# Fitting a helical minibinder to a β-barrel surface

A β-sheet lined with leucine, valine and aromatic side chains offers a binder few hydrogen-bonding partners, and one oily patch can look much like the next. The chemical problem is to cover such a surface in one definite orientation. Here the target was an outer membrane protein with a β-barrel domain from Flavobacteriaceae, and the binder was an 84-residue design that laid its first and third helices across the strands.

Target sequence: MKNIVFLITTLLVIECRGQQGFSFSYSTNNTLGIDVLAREGNNRLHFGYSHQFNGQGLNTENKKKEGFTETKSGKYFWACDFGYSRIFFNHLAVHSEVSIGASKKFANFKDDMGELNDYSLITCRNLAAGIGLKLGYLFKFGFEPFIGIHTLKKVEFGLRIF

Starting binder: SKSSFDDFQSAAAKAFAEIAKFLKALDDDDDDEEEKKSSVSSVLSKLDNLIAKAEGNPALLQIAKAIKAFFLLMVEEYDDDDDD

A model of the two together, with the target as the first chain:
Amino acid sequence: MKNIVFLITTLLVIECRGQQGFSFSYSTNNTLGIDVLAREGNNRLHFGYSHQFNGQGLNTENKKKEGFTETKSGKYFWACDFGYSRIFFNHLAVHSEVSIGASKKFANFKDDMGELNDYSLITCRNLAAGIGLKLGYLFKFGFEPFIGIHTLKKVEFGLRIF
Amino acid sequence: SKSSFDDFQSAAAKAFAEIAKFLKALDDDDDDEEEKKSSVSSVLSKLDNLIAKAEGNPALLQIAKAIKAFFLLMVEEYDDDDDD
Repeated sequence: MKNIVFLITTLLVIECRGQQGFSFSYSTNNTLGIDVLAREGNNRLHFGYSHQFNGQGLNTENKKKEGFTETKSGKYFWACDFGYSRIFFNHLAVHSEVSIGASKKFANFKDDMGELNDYSLITCRNLAAGIGLKLGYLFKFGFEPFIGIHTLKKVEFGLRIF
Repeated sequence: SKSSFDDFQSAAAKAFAEIAKFLKALDDDDDDEEEKKSSVSSVLSKLDNLIAKAEGNPALLQIAKAIKAFFLLMVEEYDDDDDD
């Protein structure tokens, strides 16, 4: 088991005044998130990035091309996240979070000739803002699964690692 | 230091609020470039102060630098003045 290696690495980081952590999350509207954390005692701050995958492709364009047919359209958002959490009773974590970013429109286009040139047209941008409240359980070895609600991400769940 | 962590939290919240004001101002159709440049300078000043408050704390420094890097990406995206 790798626990001894992780313990030694954690002890080497103790000489820093703050403790560092990382977080990964996913939500019911397909929003992926990654955060970095700092903790001091029972208090933690986090900052990260969230990105919704709502059917837009990875090959993106800002201008429409001739010879393509629209297949799907929709909206997605990205946001940066900033938040605070506190541990109660040595285990219960309560997280609060604010998020700001942008909502964007997309339209997917398929190559009329059936070639591998499909793309997503990205247009329009509007401010996206939201808040979240989450609950987690901090295990002694530094894992903290969590679940919560967020006005942009809907039901969110994930894991914090310290 | 407990007071150092509390000071950082307050400064980070103010910096994040200032970033939100910048993004809201960009959605207005009033094209005051001097006000936009002043807003960017104001946010960067707060972010540099935040980095300074994180001195000696690698975890807080990582957070402060991440916020600044992301703000600069926001400025670059919204400073793109064609084809939106």

All structures and outcomes here were computed, with each comparison decided by a prediction model's interface score and none by experiment. Each variant was made from, and compared with, the best design up to that point, called the parent sequence.

## The loop before helix 3

The first variant put arginine in place of Asn57, a binder loop residue with no consistent contact to the target. Predicted affinity increased, and this became the parent sequence. Arg57 formed a salt bridge with target Glu40, probably because its long, positively charged side chain could reach a carboxylate that asparagine could not. Nearby packing also shifted: binder Ile63 gained target Val36, His46 and Phe47, while binder Phe5 left Ala38 and Arg39.

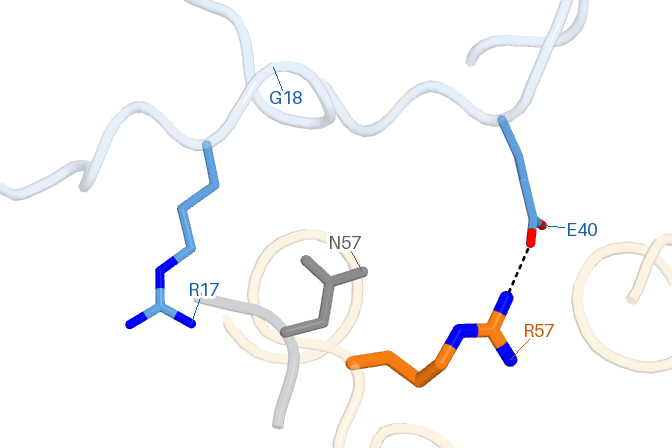
Arginine (orange) in place of binder Asn57 (gray), with target Arg17, Gly18 and Glu40 in blue. Each close-up shows one of several predicted models, with close polar atoms joined by dashes; some don't hold up in repeat predictions, and the text doesn't count them.

## The helix faces over target Phe47

Isoleucine in place of Ala66 was combined with proline in place of Ile67. Both original residues lay in binder helix 3, against target Phe47. Predicted binding was far weaker, and the pair was dropped. The model could not place this binder reliably, so there were no new contacts to interpret. Proline lacks the amide hydrogen that a helix needs, and isoleucine may have crowded a space sized for alanine, but neither was tested alone.

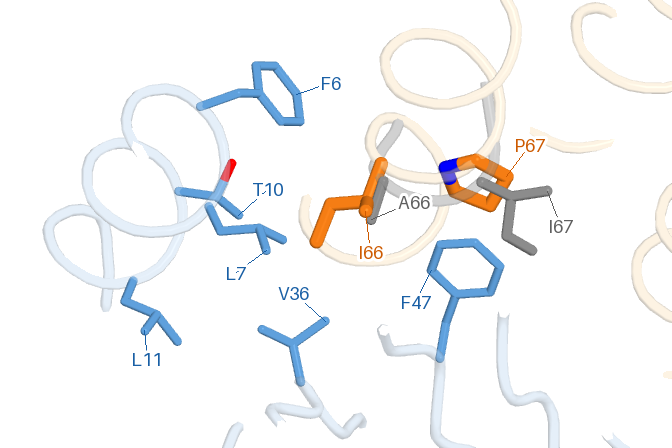
Isoleucine and proline in place of binder Ala66 and Ile67, with target residues including Val36 and Phe47.

Another variant had leucine in place of Phe16 and threonine in place of Ala59. Phe16, in binder helix 1, had touched target Phe47, Cys80, Asp81, Phe82, Val98 and Ile100, while Ala59, in helix 3, had met target Gln19 and Ala38. Predicted affinity decreased sharply, and the parent sequence stood. No dependable binding arrangement emerged. Leucine may have covered too little of the broad hydrophobic patch, or threonine may have been too bulky for its site.

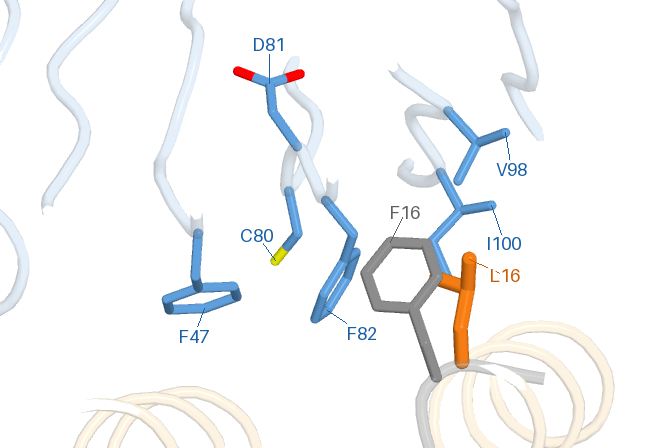
Leucine in place of binder Phe16, with target Phe47, Cys80, Phe82, Val98 and Ile100.

## The chain ends and helix 1

Methionine in place of Lys2 changed a binder loop residue whose positive charge lay near that of target Arg86. Predicted binding was essentially unchanged, and lysine was kept. Met2 found no lasting partner. Elsewhere, binder Phe70 and Leu73 left target Leu7, and binder Glu77 lost its salt bridge to target Lys104. Any repulsion at position 2 was perhaps small, or its relief was offset by those losses.

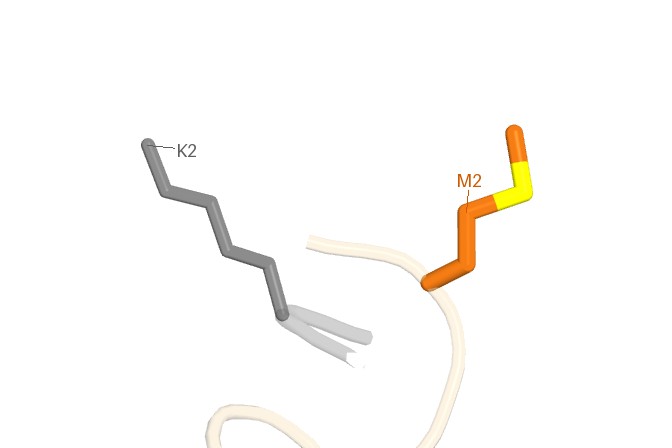
Methionine in place of binder Lys2, with the old binder laid onto the new pose and no target residue close enough to draw.

Alanine in place of Gln9 came together with asparagine in place of Asp84. Gln9, in binder helix 1, had rested on target Leu45, and the terminal Asp84 had only grazed target Lys63. The variant was superior by the score, and both replacements were carried forward. The new residues kept the same partners, so the contacts did not explain the gain. Alanine favors helices and plausibly suited a leucine neighbor, but the credit could not be assigned to either replacement.

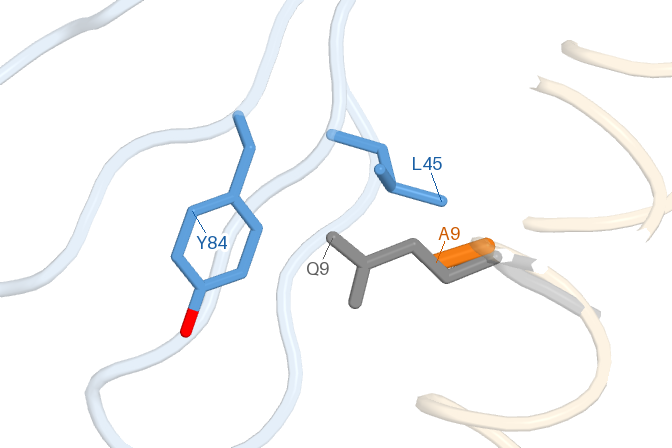
Alanine in place of binder Gln9, with target Leu45 and Tyr84.

Further along binder helix 1, isoleucine was tried in place of Leu23, which had contacted target Ile100, Gly101 and Leu127. Predicted affinity decreased, so leucine stayed. Ile23 reached the same partners, but in helix 3, Ile63 and Ala66 both lost target Phe47, and Ile63 gained target Ala38. Isoleucine branches closer to the backbone than leucine, and that difference in shape may have altered how the whole binder sat on the sheet.

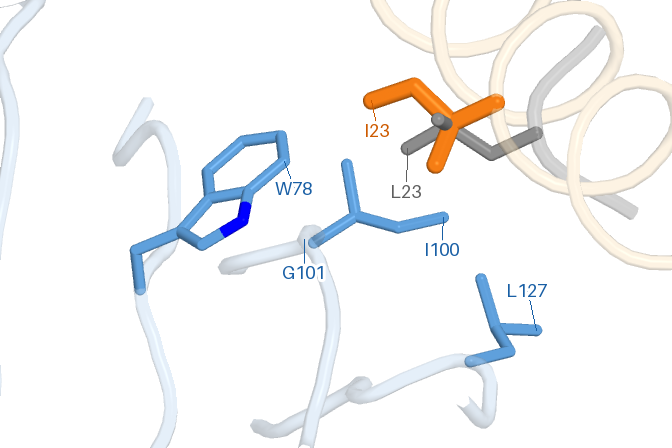
Isoleucine in place of binder Leu23, with target Trp78, Ile100, Gly101 and Leu127.

Glutamate in place of Asp27 lengthened an acidic side chain in binder helix 1. The aspartate had touched target Asn126 and Leu127 and hydrogen-bonded to the Leu127 backbone. Predicted affinity held level, and the replacement was not adopted. Glu27 kept the packing without the hydrogen bond, and binder Phe16 gained target Ser99. The bond therefore seemed to contribute little.

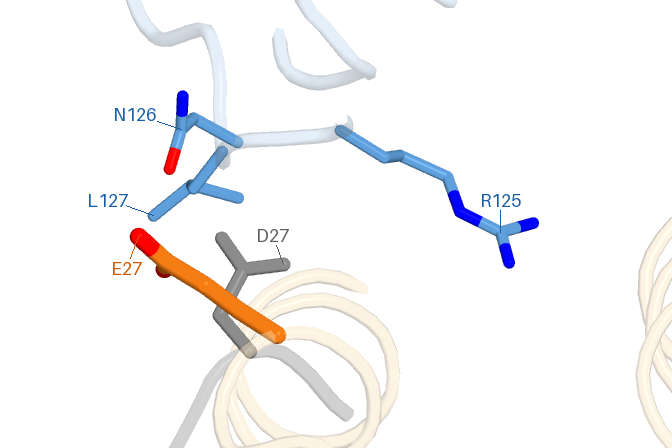
Glutamate in place of binder Asp27, with target Arg125, Asn126 and Leu127.

## Around target Gln20 and Glu40

In binder helix 3, histidine went in place of Gln62, which had touched target Ile14 and hydrogen-bonded to target Gln20 and the backbone of Val13. The variant was about equal by the score, and glutamine remained. His62 preserved those hydrogen bonds and lay against target Val36, suggesting that its polar ring could stand in for the amide. Elsewhere, binder Ile19 lost target Ile100, and binder Lys2 approached target Arg86.

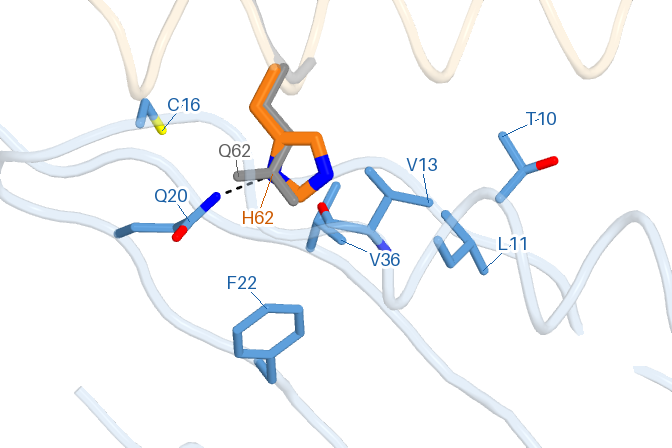
Histidine in place of binder Gln62, with target residues including Val13, Gln20 and Val36.

Serine in place of Phe5 changed a residue early in binder helix 1 that had lain across target Glu40, Asn43, Arg44 and Leu45. Predicted binding was much weaker, and the variant was discarded. Its position on the target became uncertain. The ring had probably served as an anchor, covering Leu45 and the nonpolar portions of its polar neighbors in a way that a small, hydroxyl-bearing side chain could not.

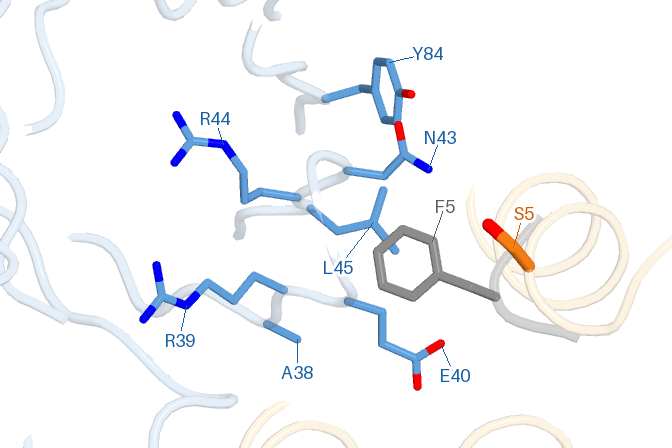
Serine in place of binder Phe5, laid onto the earlier design's pose, with target residues including Glu40, Asn43, Arg44 and Leu45.

Tyrosine in place of Arg57 was paired with asparagine in place of Gln62. Binder Arg57 had formed the salt bridge to target Glu40, and Gln62 had engaged target Val13, Ile14 and Gln20. This variant was inferior by the score and was set aside. Tyr57 touched target Gln19 and hydrogen-bonded to the Arg39 backbone, Asn62 held only target Gln20, and binder Ile63 lost target His46. Losing the salt bridge was a plausible cause, given the earlier gain with arginine, although the shorter amide at position 62 may have contributed.

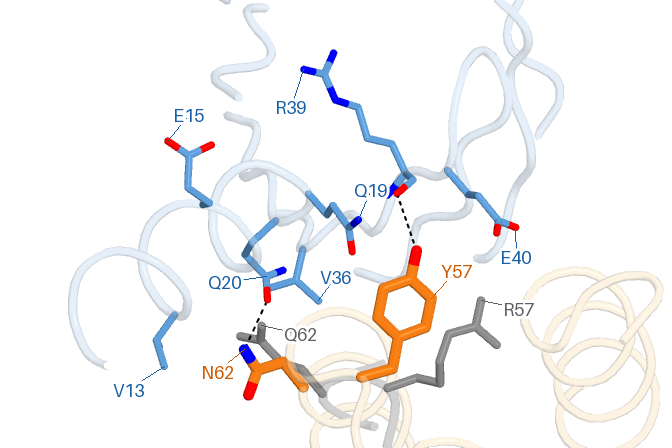
Tyrosine and asparagine in place of binder Arg57 and Gln62, with target residues including Gln19, Gln20, Arg39 and Glu40.

## Helix 3 along target Phe47 and Trp78

Leucine was put in place of Met74, which had rested on target Trp78 from binder helix 3. Predicted binding was stronger, and Leu74 entered the parent sequence. It touched the same tryptophan, while binder Gln62 lost its hydrogen bond to target Gln20, so the contacts offered no clear explanation. Leucine has fewer rotatable bonds than methionine and may have given up less freedom on settling against the indole ring.

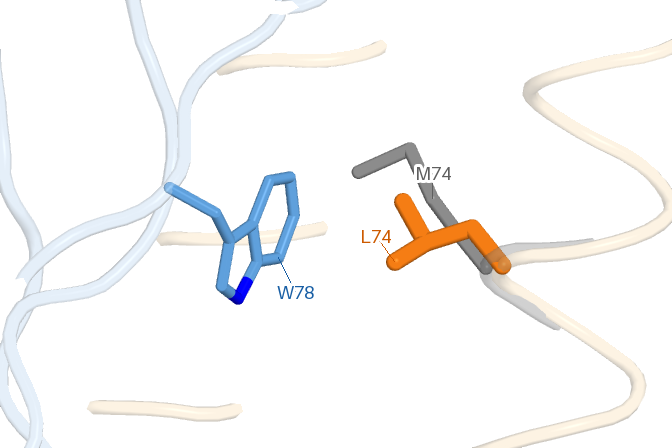
Leucine in place of binder Met74, with target Trp78.

Methionine in place of Ile67 altered a binder residue two turns away, whose partner was target Phe47. Predicted affinity increased, and the replacement was kept. Met67 also met Phe47, and binder Gln62 now pressed against target Gln20. An unbranched, flexible side chain may have fitted the ring better, and methionine is also well suited to helices. Together with the result at position 74, this suggested that methionine's value depended on local geometry.

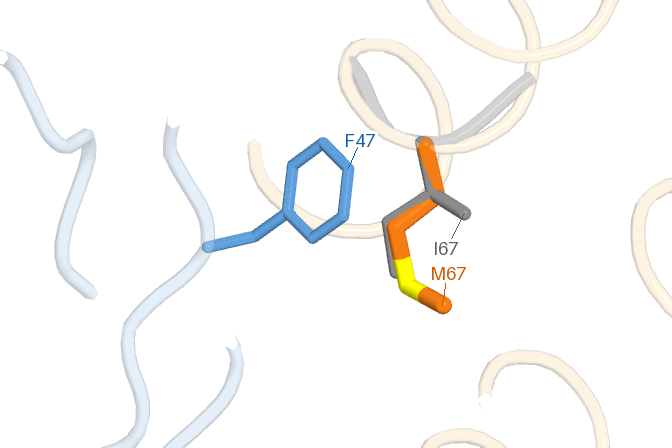
Methionine in place of binder Ile67, with target Phe47.

Between those positions, valine was tried in place of binder Phe70, which had spanned target Phe47, Tyr49, Trp78 and Cys80. Predicted affinity hardly moved, and the parent sequence kept phenylalanine. Val70 reached only Phe47, and binder Gln62 lost its packing with target Gln20. The contacts did not account for this tolerance. A side chain can apparently touch a wide area without adding much to predicted binding.

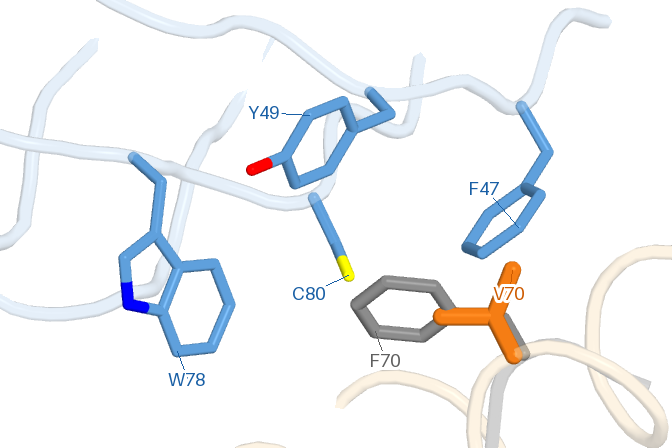
Valine in place of binder Phe70, with target Phe47, Tyr49, Trp78 and Cys80.

## Helices 2 and 1, and the edge at target Leu127

Threonine in place of Val40 added a hydroxyl to binder helix 2, at a position with no regular target partner. The variant was comparable by the score and was not retained. Thr40 likewise stayed clear of the target, although binder Tyr78 gained a contact with target Arg125. The similar shapes of valine and threonine probably made the exchange easy to accommodate.

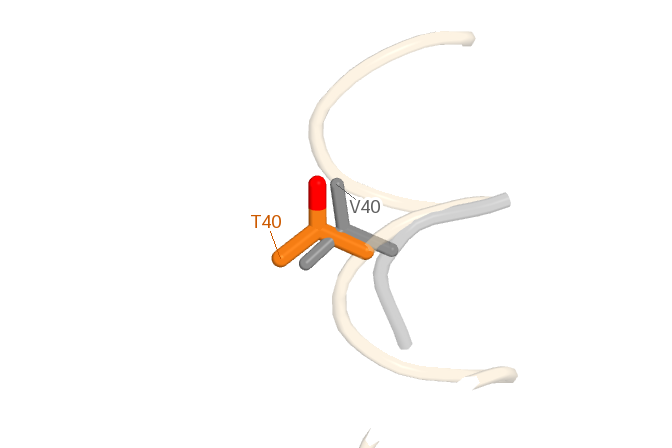
Threonine in place of binder Val40, with no target residue near enough to draw.

In binder helix 1, serine went in place of Ala15, which had made no persistent contact with the target. Predicted binding stayed about the same, and alanine remained. Ser15 did not engage the target either, so this small change presumably left the binding face undisturbed.

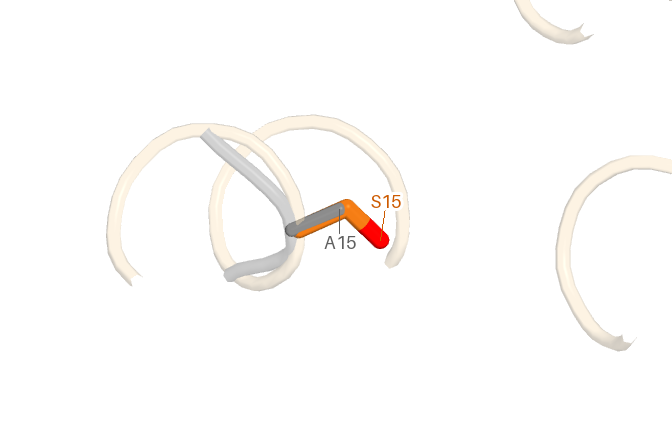
Serine in place of binder Ala15, with no target residue within drawing range.

Serine in place of Asp27 shortened the binder side chain that lay against target Asn126 and Leu127 and bonded to the latter's backbone. There was no appreciable change in predicted affinity, and the parent sequence stood. Ser27 merely brushed Leu127, and binder Ala66 lost target Phe47. Neither the charge nor the hydrogen bond of aspartate appeared necessary.

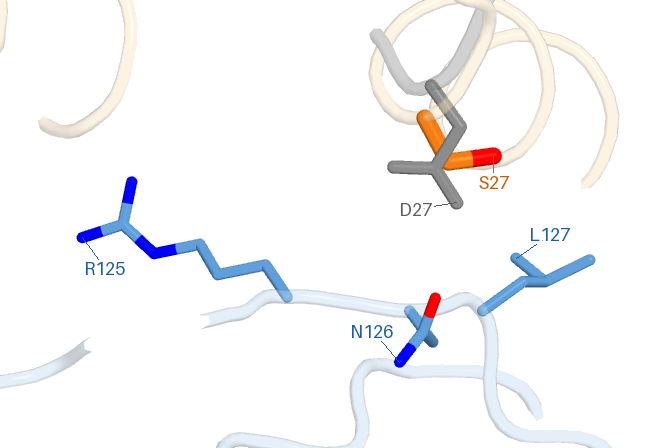
Serine in place of binder Asp27, with target Arg125, Asn126 and Leu127.

Glutamate in place of Asp27 was then tried again, now in a binder carrying Met67 and Leu74, where aspartate still made the same contacts with target Asn126 and Leu127. The variant was level with the parent sequence by the score and was not kept. As before, Glu27 retained the packing and lost the hydrogen bond, consistent with a permissive position.

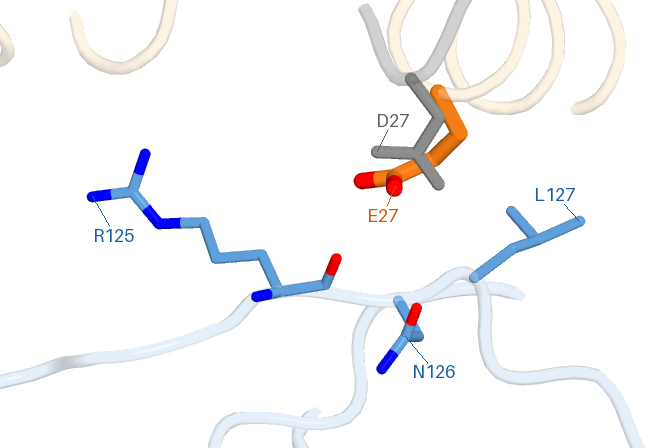
Glutamate in place of binder Asp27, beside target Arg125, Asn126 and Leu127.

Alanine in place of Lys24 was combined with glutamate in place of Asp27. Binder Lys24 had leaned on target Leu127, alongside the contacts of Asp27 with Asn126 and Leu127. Predicted binding was much the same, and neither replacement was adopted. Ala24 scarcely reached Leu127, while Glu27 this time kept both the packing and the backbone hydrogen bond. The prediction seemed largely indifferent to these peripheral contacts.

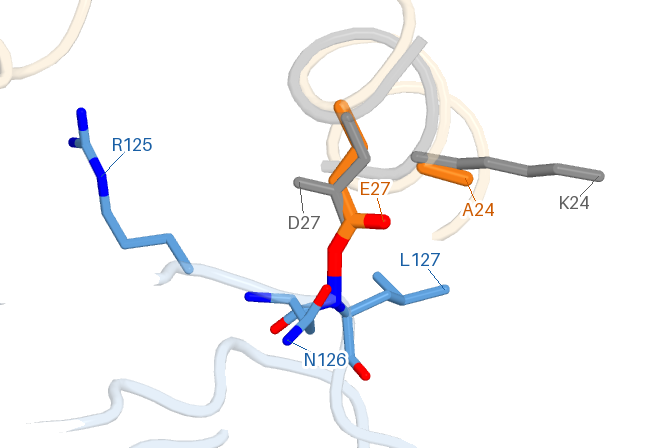
Alanine and glutamate in place of binder Lys24 and Asp27, with target Arg125, Asn126 and Leu127.

## The interface as a whole

The best design carried alanine in place of Gln9, arginine in place of Asn57, methionine in place of Ile67, leucine in place of Met74 and asparagine in place of Asp84. Its predicted binding was far stronger than that of the starting binder, and its interface was modelled with confidence.

Final binder: SKSSFDDFASAAAKAFAEIAKFLKALDDDDDDEEEKKSSVSSVLSKLDNLIAKAEGRPALLQIAKAMKAFFLLLVEEYDDDDDN

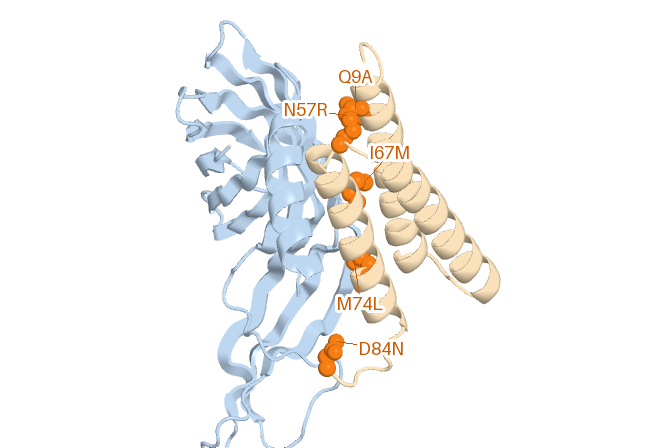
The final complex, with the target in pale blue, the binder in pale orange and side chains that differ from the start as orange spheres.

The predictions favored a hydrophobic binding face with a charge pair at its rim. On binder helix 1, they favored phenylalanine at position 5 over target Glu40 and Asn43 to Leu45, and leucine at position 23 against target Ile100. Binder Phe16, spread over target Phe47, Phe82 and Ile100, was a likely anchor too, though it was never replaced alone. On helix 3, they preferred flexible methionine at position 67 against target Phe47 and leucine at position 74 against target Trp78. In the preceding loop, they favored arginine at position 57 opposite target Glu40. Binder Ala9 and Asn84 were supported only as a pair.

Binder positions 2, 15, 24, 27, 40 and 70 tolerated the replacements tried, and position 62 accepted histidine. The predictions disfavored a small polar residue at position 5 and β-branched isoleucine at position 23. They also disfavored three combinations whose parts were not separated: Tyr57 with Asn62 and, much more strongly, Leu16 with Thr59 and Ile66 with Pro67.